A helical methionine, flanked by lysines, marks the binding site on the pyridoxamine 5'-phosphate oxidase N-terminal domain-containing protein from Candidatus Marsarchaeota group 2. The site also takes in neighbouring strands and loops. All structures and outcomes here are computed, and none has been measured experimentally.

Target sequence: MVKVDLRDPKIIGLLSKPLLLRLATVSGDCIPHVSSVWFLFDGGFFWVSTSVDRLKVKNIMKNPRVALIVDTDTQPYEGVIVEGLAELVHEGVRDVTRRIVEKYVPKNQWSHTFDELMRYPRVLIRIRPSKVLDIMSYRRL

Starting 77-residue minibinder: SRRAALAAYFKQVFAFMLEKDEKGENNDTFDDKGLTEEEKTLAKDFFKENGIDLSKLSPSSTAFMLTLLIPALKAMQ

Folding the sequences together gives this model.
């Protein structure tokens, strides 16, 4: 099992790219759910902004254990698989959502995209990594 | 203050959940079984202090509101 350090500049560079994060959550009954989301990696955490009524939010409220993958889909194949604990954060929602929009959306669409996302109450999912693996390790298995 | 900002946020969530309840758009069976009685009391007191009338919400929307608030209140201690 190959562990990686999220403080490695190569990994930080990868996570700064507008790659999709595939987030796994589980219900209270251990039913898995997977979704593709935008994210920000900052302060050692993965940050996701979402509407408060999403299934992933309800799942995290019942079971904070999550897993995620961020990877490229063309050569060179790079990525990380992360296991961690999720926490719902109600502060800084506007600021983090704006930074996520700026990461993924062309500048001429920033205001429109942000305004559309903020029409409904949002919450942040903050994911504290507990185990981080290189994506190439999983491909070899 | 952090408490006042949290209250303003939950007033928005309350209005959203109430509208969905009134339109019949809340279809889940979310419950509060993971909360202790102390946690339920803490959350209900916060909502009462801030004029948020949980009796207007469906049982599942009420459980959602209580469960969503608790981590934020504990983080203020």
């Amino acid at each position: 099992m190959v562990k990686v350090d999220l403080r490695d500049p190569k990994i930080i560079g990868l996570l700064s790219k507008p790659l999709l994060l595939r987030l796994a959550t589980v219900s209270g009954d251990c039913i898995p759910h997977v979704s593709s989301v935008w994210f920000l990696f900052d302060g050692g955490f993965f940050w996701v902004s979402t509407s408060v009524d999403r299934l992933k939010v309800k799942n995290i409220m019942k079971n904070p254990r999550v897993a995620l993958i961020v990877d490229t889909d063309t050569q060179p194949y790079e990525g990380v698989i992360v296991e961690g604990l999720a926490e719902l954060v109600h502060e800084g929602v506007r600021d983090v959502t704006r930074r996520i929009v700026e990461k993924y959306v062309p500048k001429n669409q920033w205001s429109h995209t942000f305004d559309e996302l903020m029409r409904y109450p949002r919450v942040l999912i903050r994911i504290r990594p507990s185990k981080v693996l290189d994506i190439m390790s999983y491909r070899r298995l | 203050s952090r408490r006042a900002a949290l209250a303003a946020y939950f007033k928005q969530v309350f209005a959203f959940m109430l509208e969905k309840d009134e339109k019949g758009e809340n279809n889940d069976t979310f419950d509060d079984k993971g909360l202790t009685e102390e946690e339920k009391t803490l959350a209900k007191d916060f909502f009462k202090e801030n004029g948020i009338d949980l009796s207007k919400l469906s049982p599942s929307s009420t459980a959602f509101m209580l469960t969503l608030l608790i981590p934020a209140l504990k983080a203020m201690q």

That methionine, target Met61, meets binder Phe30 from a loop and Phe64, Thr67 and Leu68 from helix 3. Binder helix 1 lies against target Val52, Asp53, His90, Tyr120 and Pro121. Each round mutates the current lead, initially the starting binder, and is compared with it.

## Round 1: position 30

The mutation p.Phe30Leu ranks worse and is dropped. Binder Phe30 rests against target Lys58, Met61 and Lys62, whereas leucine reaches only Lys62. The broad ring probably covers the methionine and the lysines' hydrocarbon stems more fully.

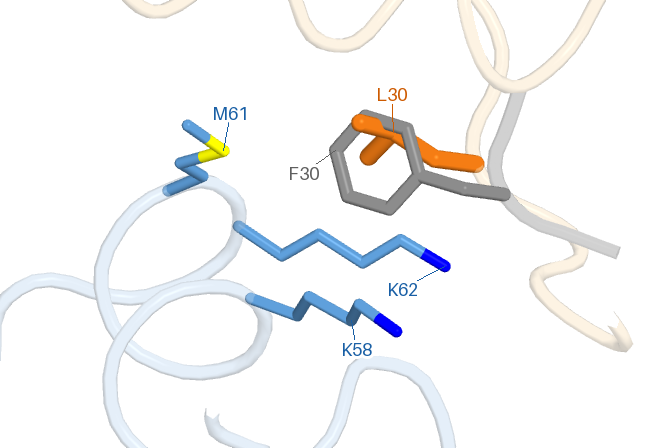
Binder p.Phe30Leu, with the old side chain in gray, the new one in orange and target Lys58, Met61 and Lys62 in blue. Dashes in these pictures mark polar contacts in a single prediction; a bond that most other predictions lack is treated as absent in the text.

## Round 2: position 68

With p.Leu68His, computed binding is essentially unchanged, and leucine stays. Histidine still contacts target Met61, but replaces leucine's packing and backbone hydrogen bond to target His90 with a side-chain hydrogen bond. Any benefit may be offset in the binder loop, where Phe30 leaves target Met61 and Lys62, and Asp31 loses its backbone bond to that lysine.

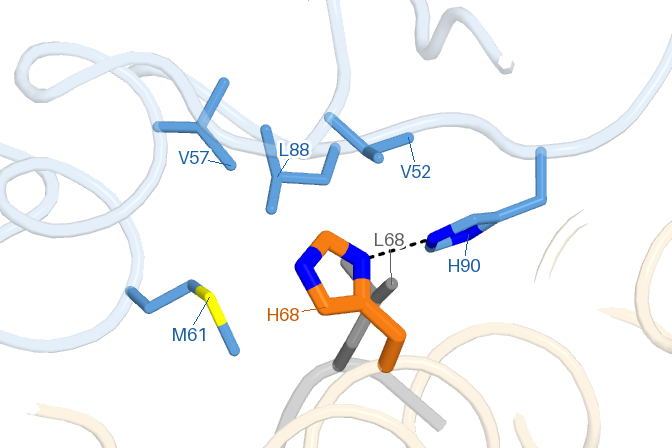
Binder p.Leu68His beside target Met61, Leu88 and His90.

## Round 3: position 64

The mutation p.Phe64Gln is predicted to destabilize the complex greatly and is rejected. Binder Phe64 sits against target Val52, Lys58 and Met61, while the variant cannot be placed reliably. A polar amide probably suits this largely nonpolar patch poorly.

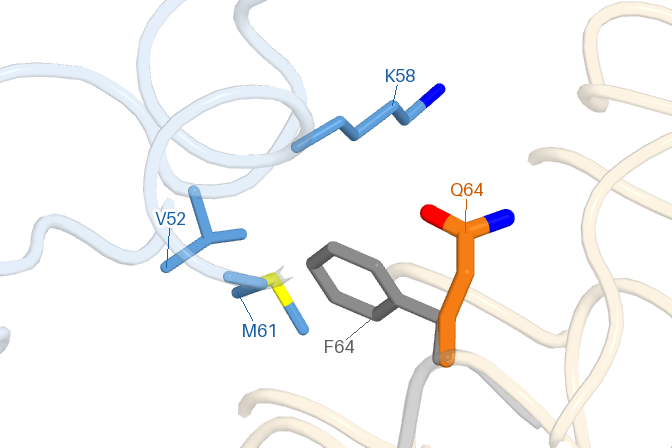
Binder p.Phe64Gln, overlaid on the earlier pose, with target Val52, Lys58 and Met61.

## Round 4: position 64

Computed binding falls sharply with p.Phe64Glu, so the current lead stands. Again, no dependable binding geometry emerges. Although target Lys58 could attract a carboxylate, losing the ring and burying charge beside Val52 and Met61 likely cost more.

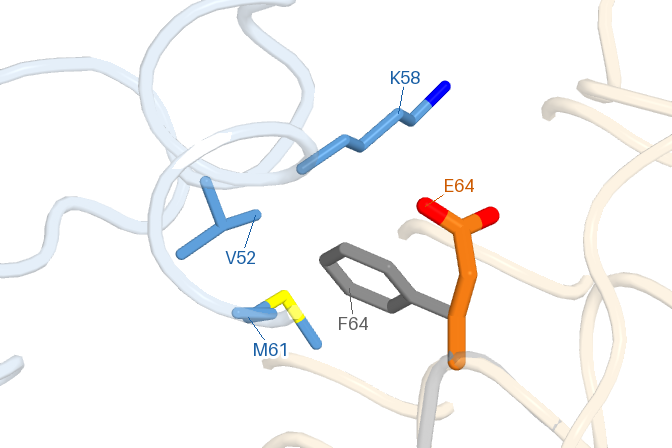
Binder p.Phe64Glu, superimposed on the earlier pose, near target Val52, Lys58 and Met61.

## Round 5: position 72

The modelled interaction becomes much stronger with p.Ala72Leu, which enters the current lead. Both side chains contact target His90 from helix 3, but leucine plausibly fills more of the adjacent space. Binder Leu68 also gains target Val52 while giving up its packing and backbone bond to His90, so local repacking may contribute.

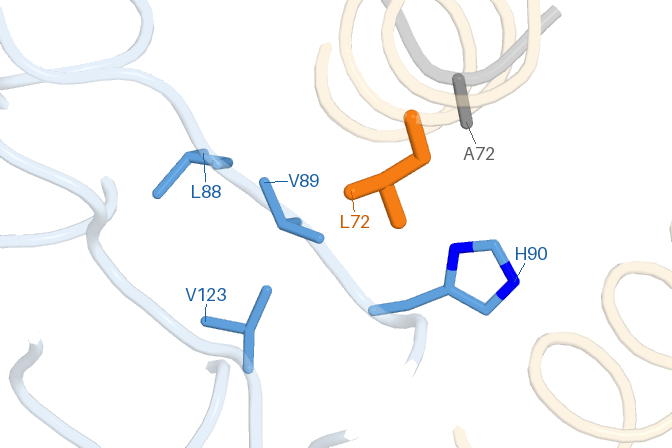
Binder p.Ala72Leu with target Leu88, Val89, His90 and Val123.

## Round 6: position 17

The mutation p.Met17Gln ranks far worse and is discarded. Neither residue touches the target consistently, so contacts do not explain the result. Methionine may instead support helix 1 within the binder's own fold.

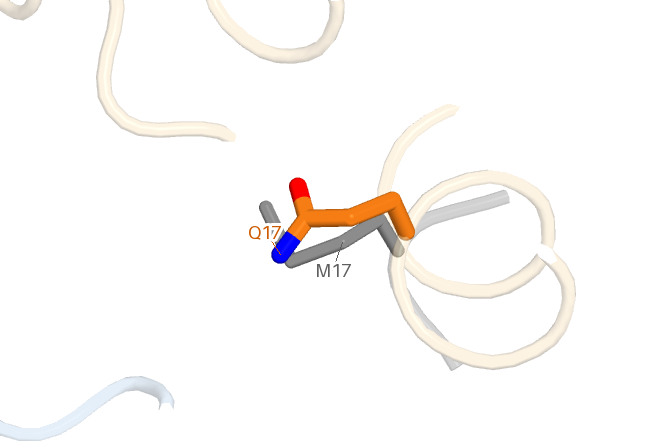
Binder p.Met17Gln, with no target residue close enough to draw.

## Round 7: position 16

Introducing p.Phe16Tyr is expected to reduce affinity, and the current lead keeps phenylalanine. Both rings lie against target Asp53, Tyr120 and Pro121, and tyrosine adds a hydrogen bond to Asp53. These contacts leave the decline unexplained, though the bond may not repay the cost of stripping water from its partners.

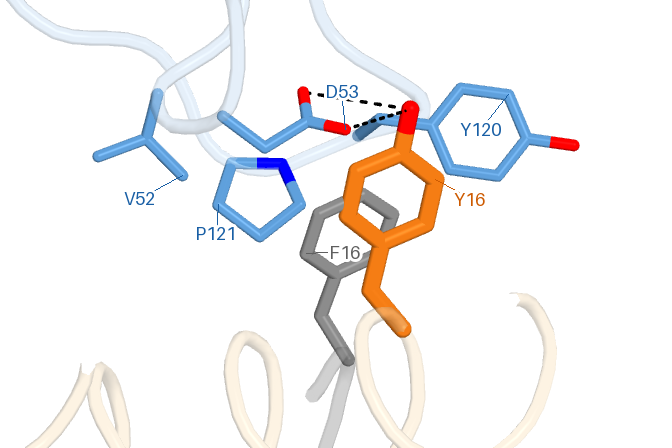
Binder p.Phe16Tyr among target Val52, Asp53, Tyr120 and Pro121.

## Round 8: position 68

With p.Leu68Met, the modelled interaction gets much weaker, so leucine is retained. Methionine keeps target Val52 but trades Met61 for His90, to which binder Tyr9 gains a hydrogen bond. The lost Met61 contact may matter, since the neutral outcome with histidine came with that contact intact.

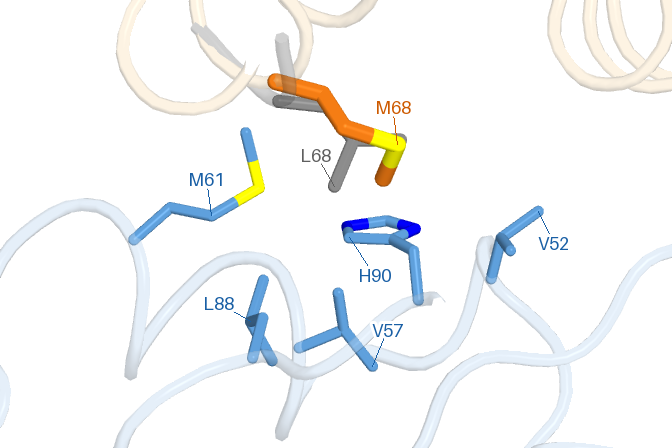
Binder p.Leu68Met near target Val52, Met61 and His90.

## Round 9: position 64

Repeated in the binder carrying Leu72, p.Phe64Glu again ranks far worse and is dropped. The ring's packing against target Val52, Lys58 and Met61 gives way to an uncertain placement. The gain at position 72 apparently cannot compensate.

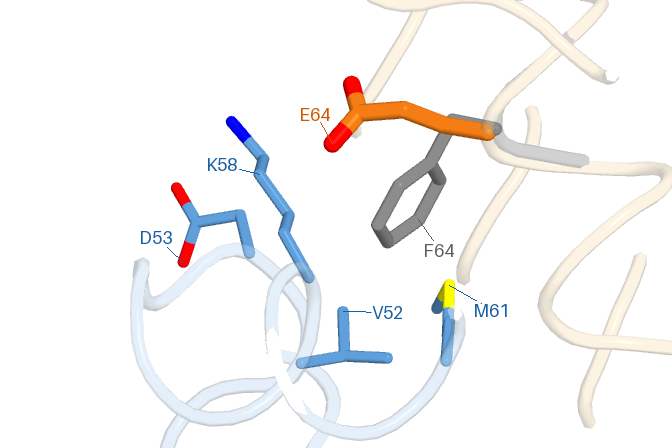
Binder p.Phe64Glu, laid over the earlier pose, with target Val52, Asp53, Lys58 and Met61.

## Round 10: positions 2, 6 and 64

Together, p.Arg2Met, p.Leu6Val and p.Phe64Ser are predicted to destabilize the complex severely, and none is kept. Binder Arg2 and Leu6 lack persistent target contacts in the current lead, while Phe64 covers target Val52, Lys58 and Met61. The variant has no reliable docking arrangement. Earlier rounds make the missing ring the likeliest cause, although its effect is not isolated here.

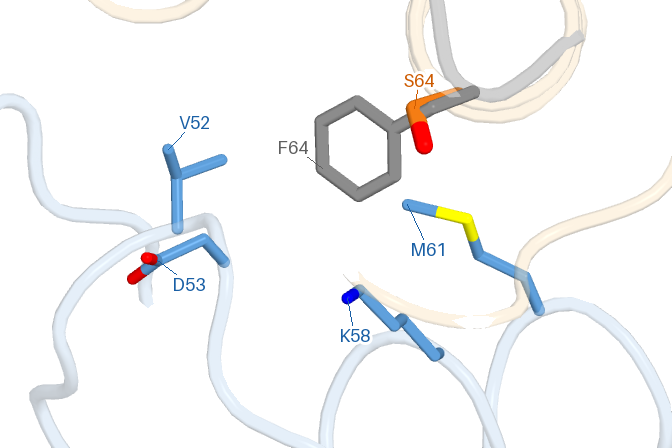
Binder p.Phe64Ser, overlaid on the earlier pose, beside target Val52, Asp53, Lys58 and Met61.

## Round 11: position 67

Computed binding drops steeply with p.Thr67Leu, leaving the current lead unchanged. Threonine rests on target Met61, which leucine only grazes. Binder Phe30 and Asp31 also lose their hold on target Lys62, suggesting that the bulkier residue disturbs the binder loop.

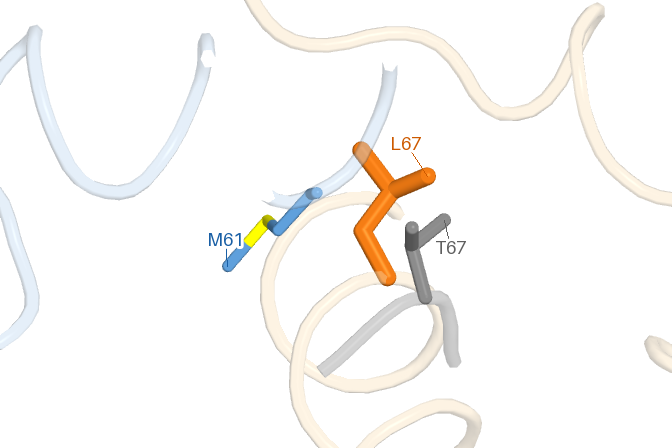
Binder p.Thr67Leu next to target Met61.

## Round 12: positions 12, 16 and 68

The combination of p.Gln12Glu, p.Phe16Tyr and p.Leu68Phe is expected to enhance affinity, and all three are carried forward. Binder residue 12 only brushes target Pro121, before and after. Tyr16 keeps the old ring's contacts, adding target Val52 and a hydrogen bond to Asp53. Binder Phe68 retains target Val52 and Met61 and extends to the strand residues Leu88 and Val123.

Because p.Phe16Tyr alone ranks worse, this wider hydrophobic coverage is a plausible explanation, but no single mutation can be credited.

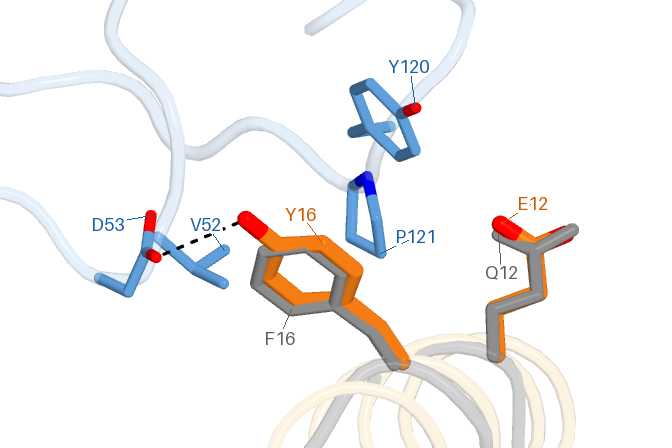
Binder p.Phe16Tyr and p.Gln12Glu with target Val52, Asp53, Tyr120 and Pro121.

## Round 13: position 71

The mutation p.Pro71Asn is predicted to stabilize the complex and joins the current lead. Proline makes no lasting target contact, whereas asparagine meets target Met61. Binder Lys20 and Met76 gain packing against target Asp53 and His90, respectively. Removing proline may also let helix 3 settle more favorably.

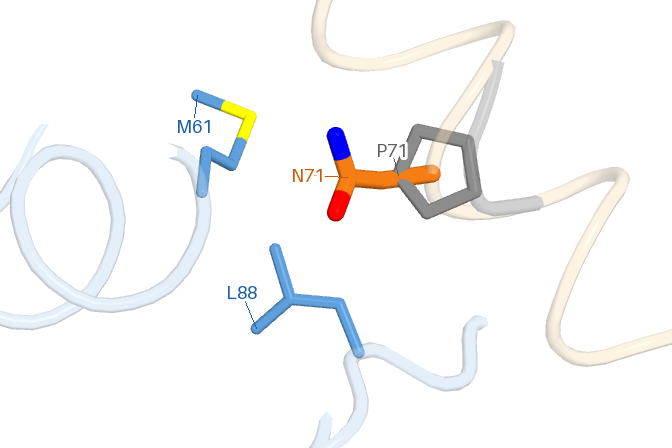
Binder p.Pro71Asn beside target Met61 and Leu88.

## Round 14: position 9

A large loss of affinity is expected from p.Tyr9Thr, which is rejected. Binder Tyr9 leans on target His90 and hydrogen-bonds to the backbone of Arg122. Threonine, probably too short for this span, loses the bond and scarcely reaches His90. Binder Lys20 also stops packing against target Asp53.

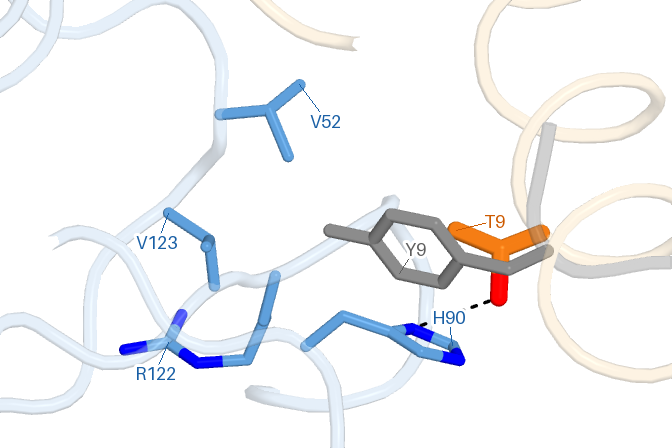
Binder p.Tyr9Thr with target Val52, His90, Arg122 and Val123.

## Round 15: positions 2, 13 and 16

Combining p.Arg2Met, p.Val13Met and p.Tyr16Arg makes the modelled interaction far weaker, and the set is discarded. Binder residue 2 loses its salt bridge to target Glu91, and residue 13 shifts from target Pro121 to Val52. Arg16 forms a salt bridge with target Asp53 but abandons Val52 and Pro121.

Elsewhere, binder Tyr9 and Glu12 gain target Pro121, and binder Thr29 hydrogen-bonds to target Asp29. However, binder Leu6 and Tyr9 lose packing with target His90, as does Lys20 with target Asp53. The losses appear to dominate, though each mutation's share is unknown.

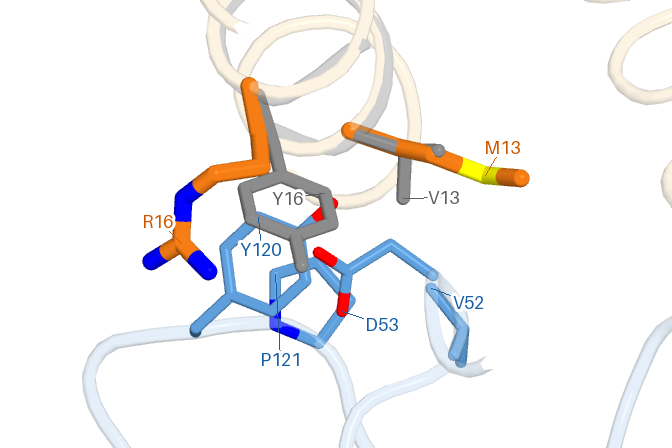
Binder p.Tyr16Arg and p.Val13Met, with the old binder overlaid on the new pose, near target Val52, Asp53, Tyr120 and Pro121.

## Round 16: position 72

Computed binding goes down with p.Leu72Phe, so leucine remains. Phenylalanine preserves contacts with target Leu88, Val89 and His90 and adds Val123, but binder Met76 loses target His90. The ring may exceed the size that fits comfortably here.

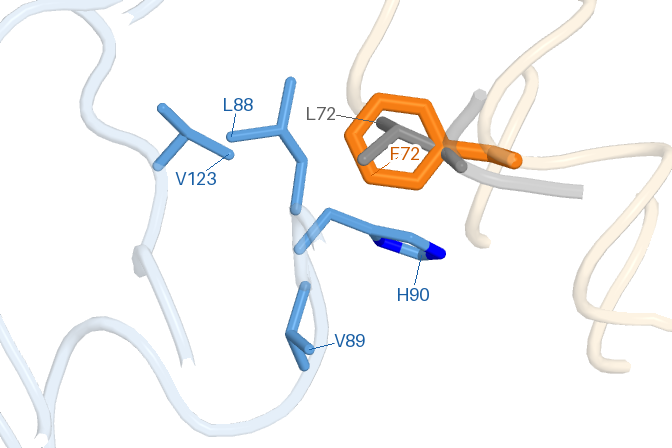
Binder p.Leu72Phe among target Leu88, Val89, His90 and Val123.

## What the predictions favor

The best design is the lead from round 13, carrying p.Gln12Glu, p.Phe16Tyr, p.Leu68Phe, p.Pro71Asn and p.Ala72Leu. It ranks far better than the start, and its interface is predicted with confidence.

Final sequence: SRRAALAAYFKEVFAYMLEKDEKGENNDTFDDKGLTEEEKTLAKDFFKENGIDLSKLSPSSTAFMLTFLINLLKAMQ

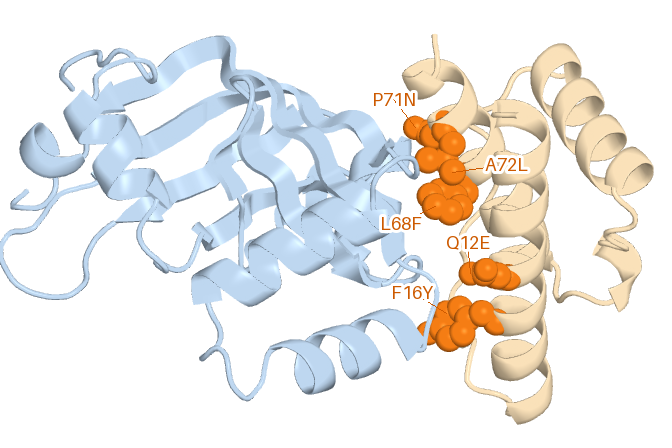
The final complex, with the target in pale blue, the binder in pale orange and side chains that differ from the start as orange spheres.

The predictions favor hydrophobic coverage of target Val52, Met61 and the Leu88 to His90 stretch by binder helix 3. That means phenylalanine at 64, compact threonine at 67, asparagine over proline at 71, and leucine over alanine or phenylalanine at 72. Phenylalanine at 68 is favored in combination with Glu12 and Tyr16.

On binder helix 1, the preference is for tyrosine at 9, reaching target His90 and Arg122, and an aromatic ring at 16 against target Tyr120 and Pro121. The binder loop contributes Phe30 over the target helix. Salt bridges link binder Arg2, Lys20, Asp28 and Asp31 to target Glu91, Asp53, Lys58 and Lys62, respectively, although none is tested alone.

The predictions disfavor polar or charged replacements for binder Phe64, smaller side chains at 9 and 30, leucine at 67, methionine at 68 and glutamine at 17. They also argue against giving up nonpolar packing for an extra hydrogen bond or salt bridge.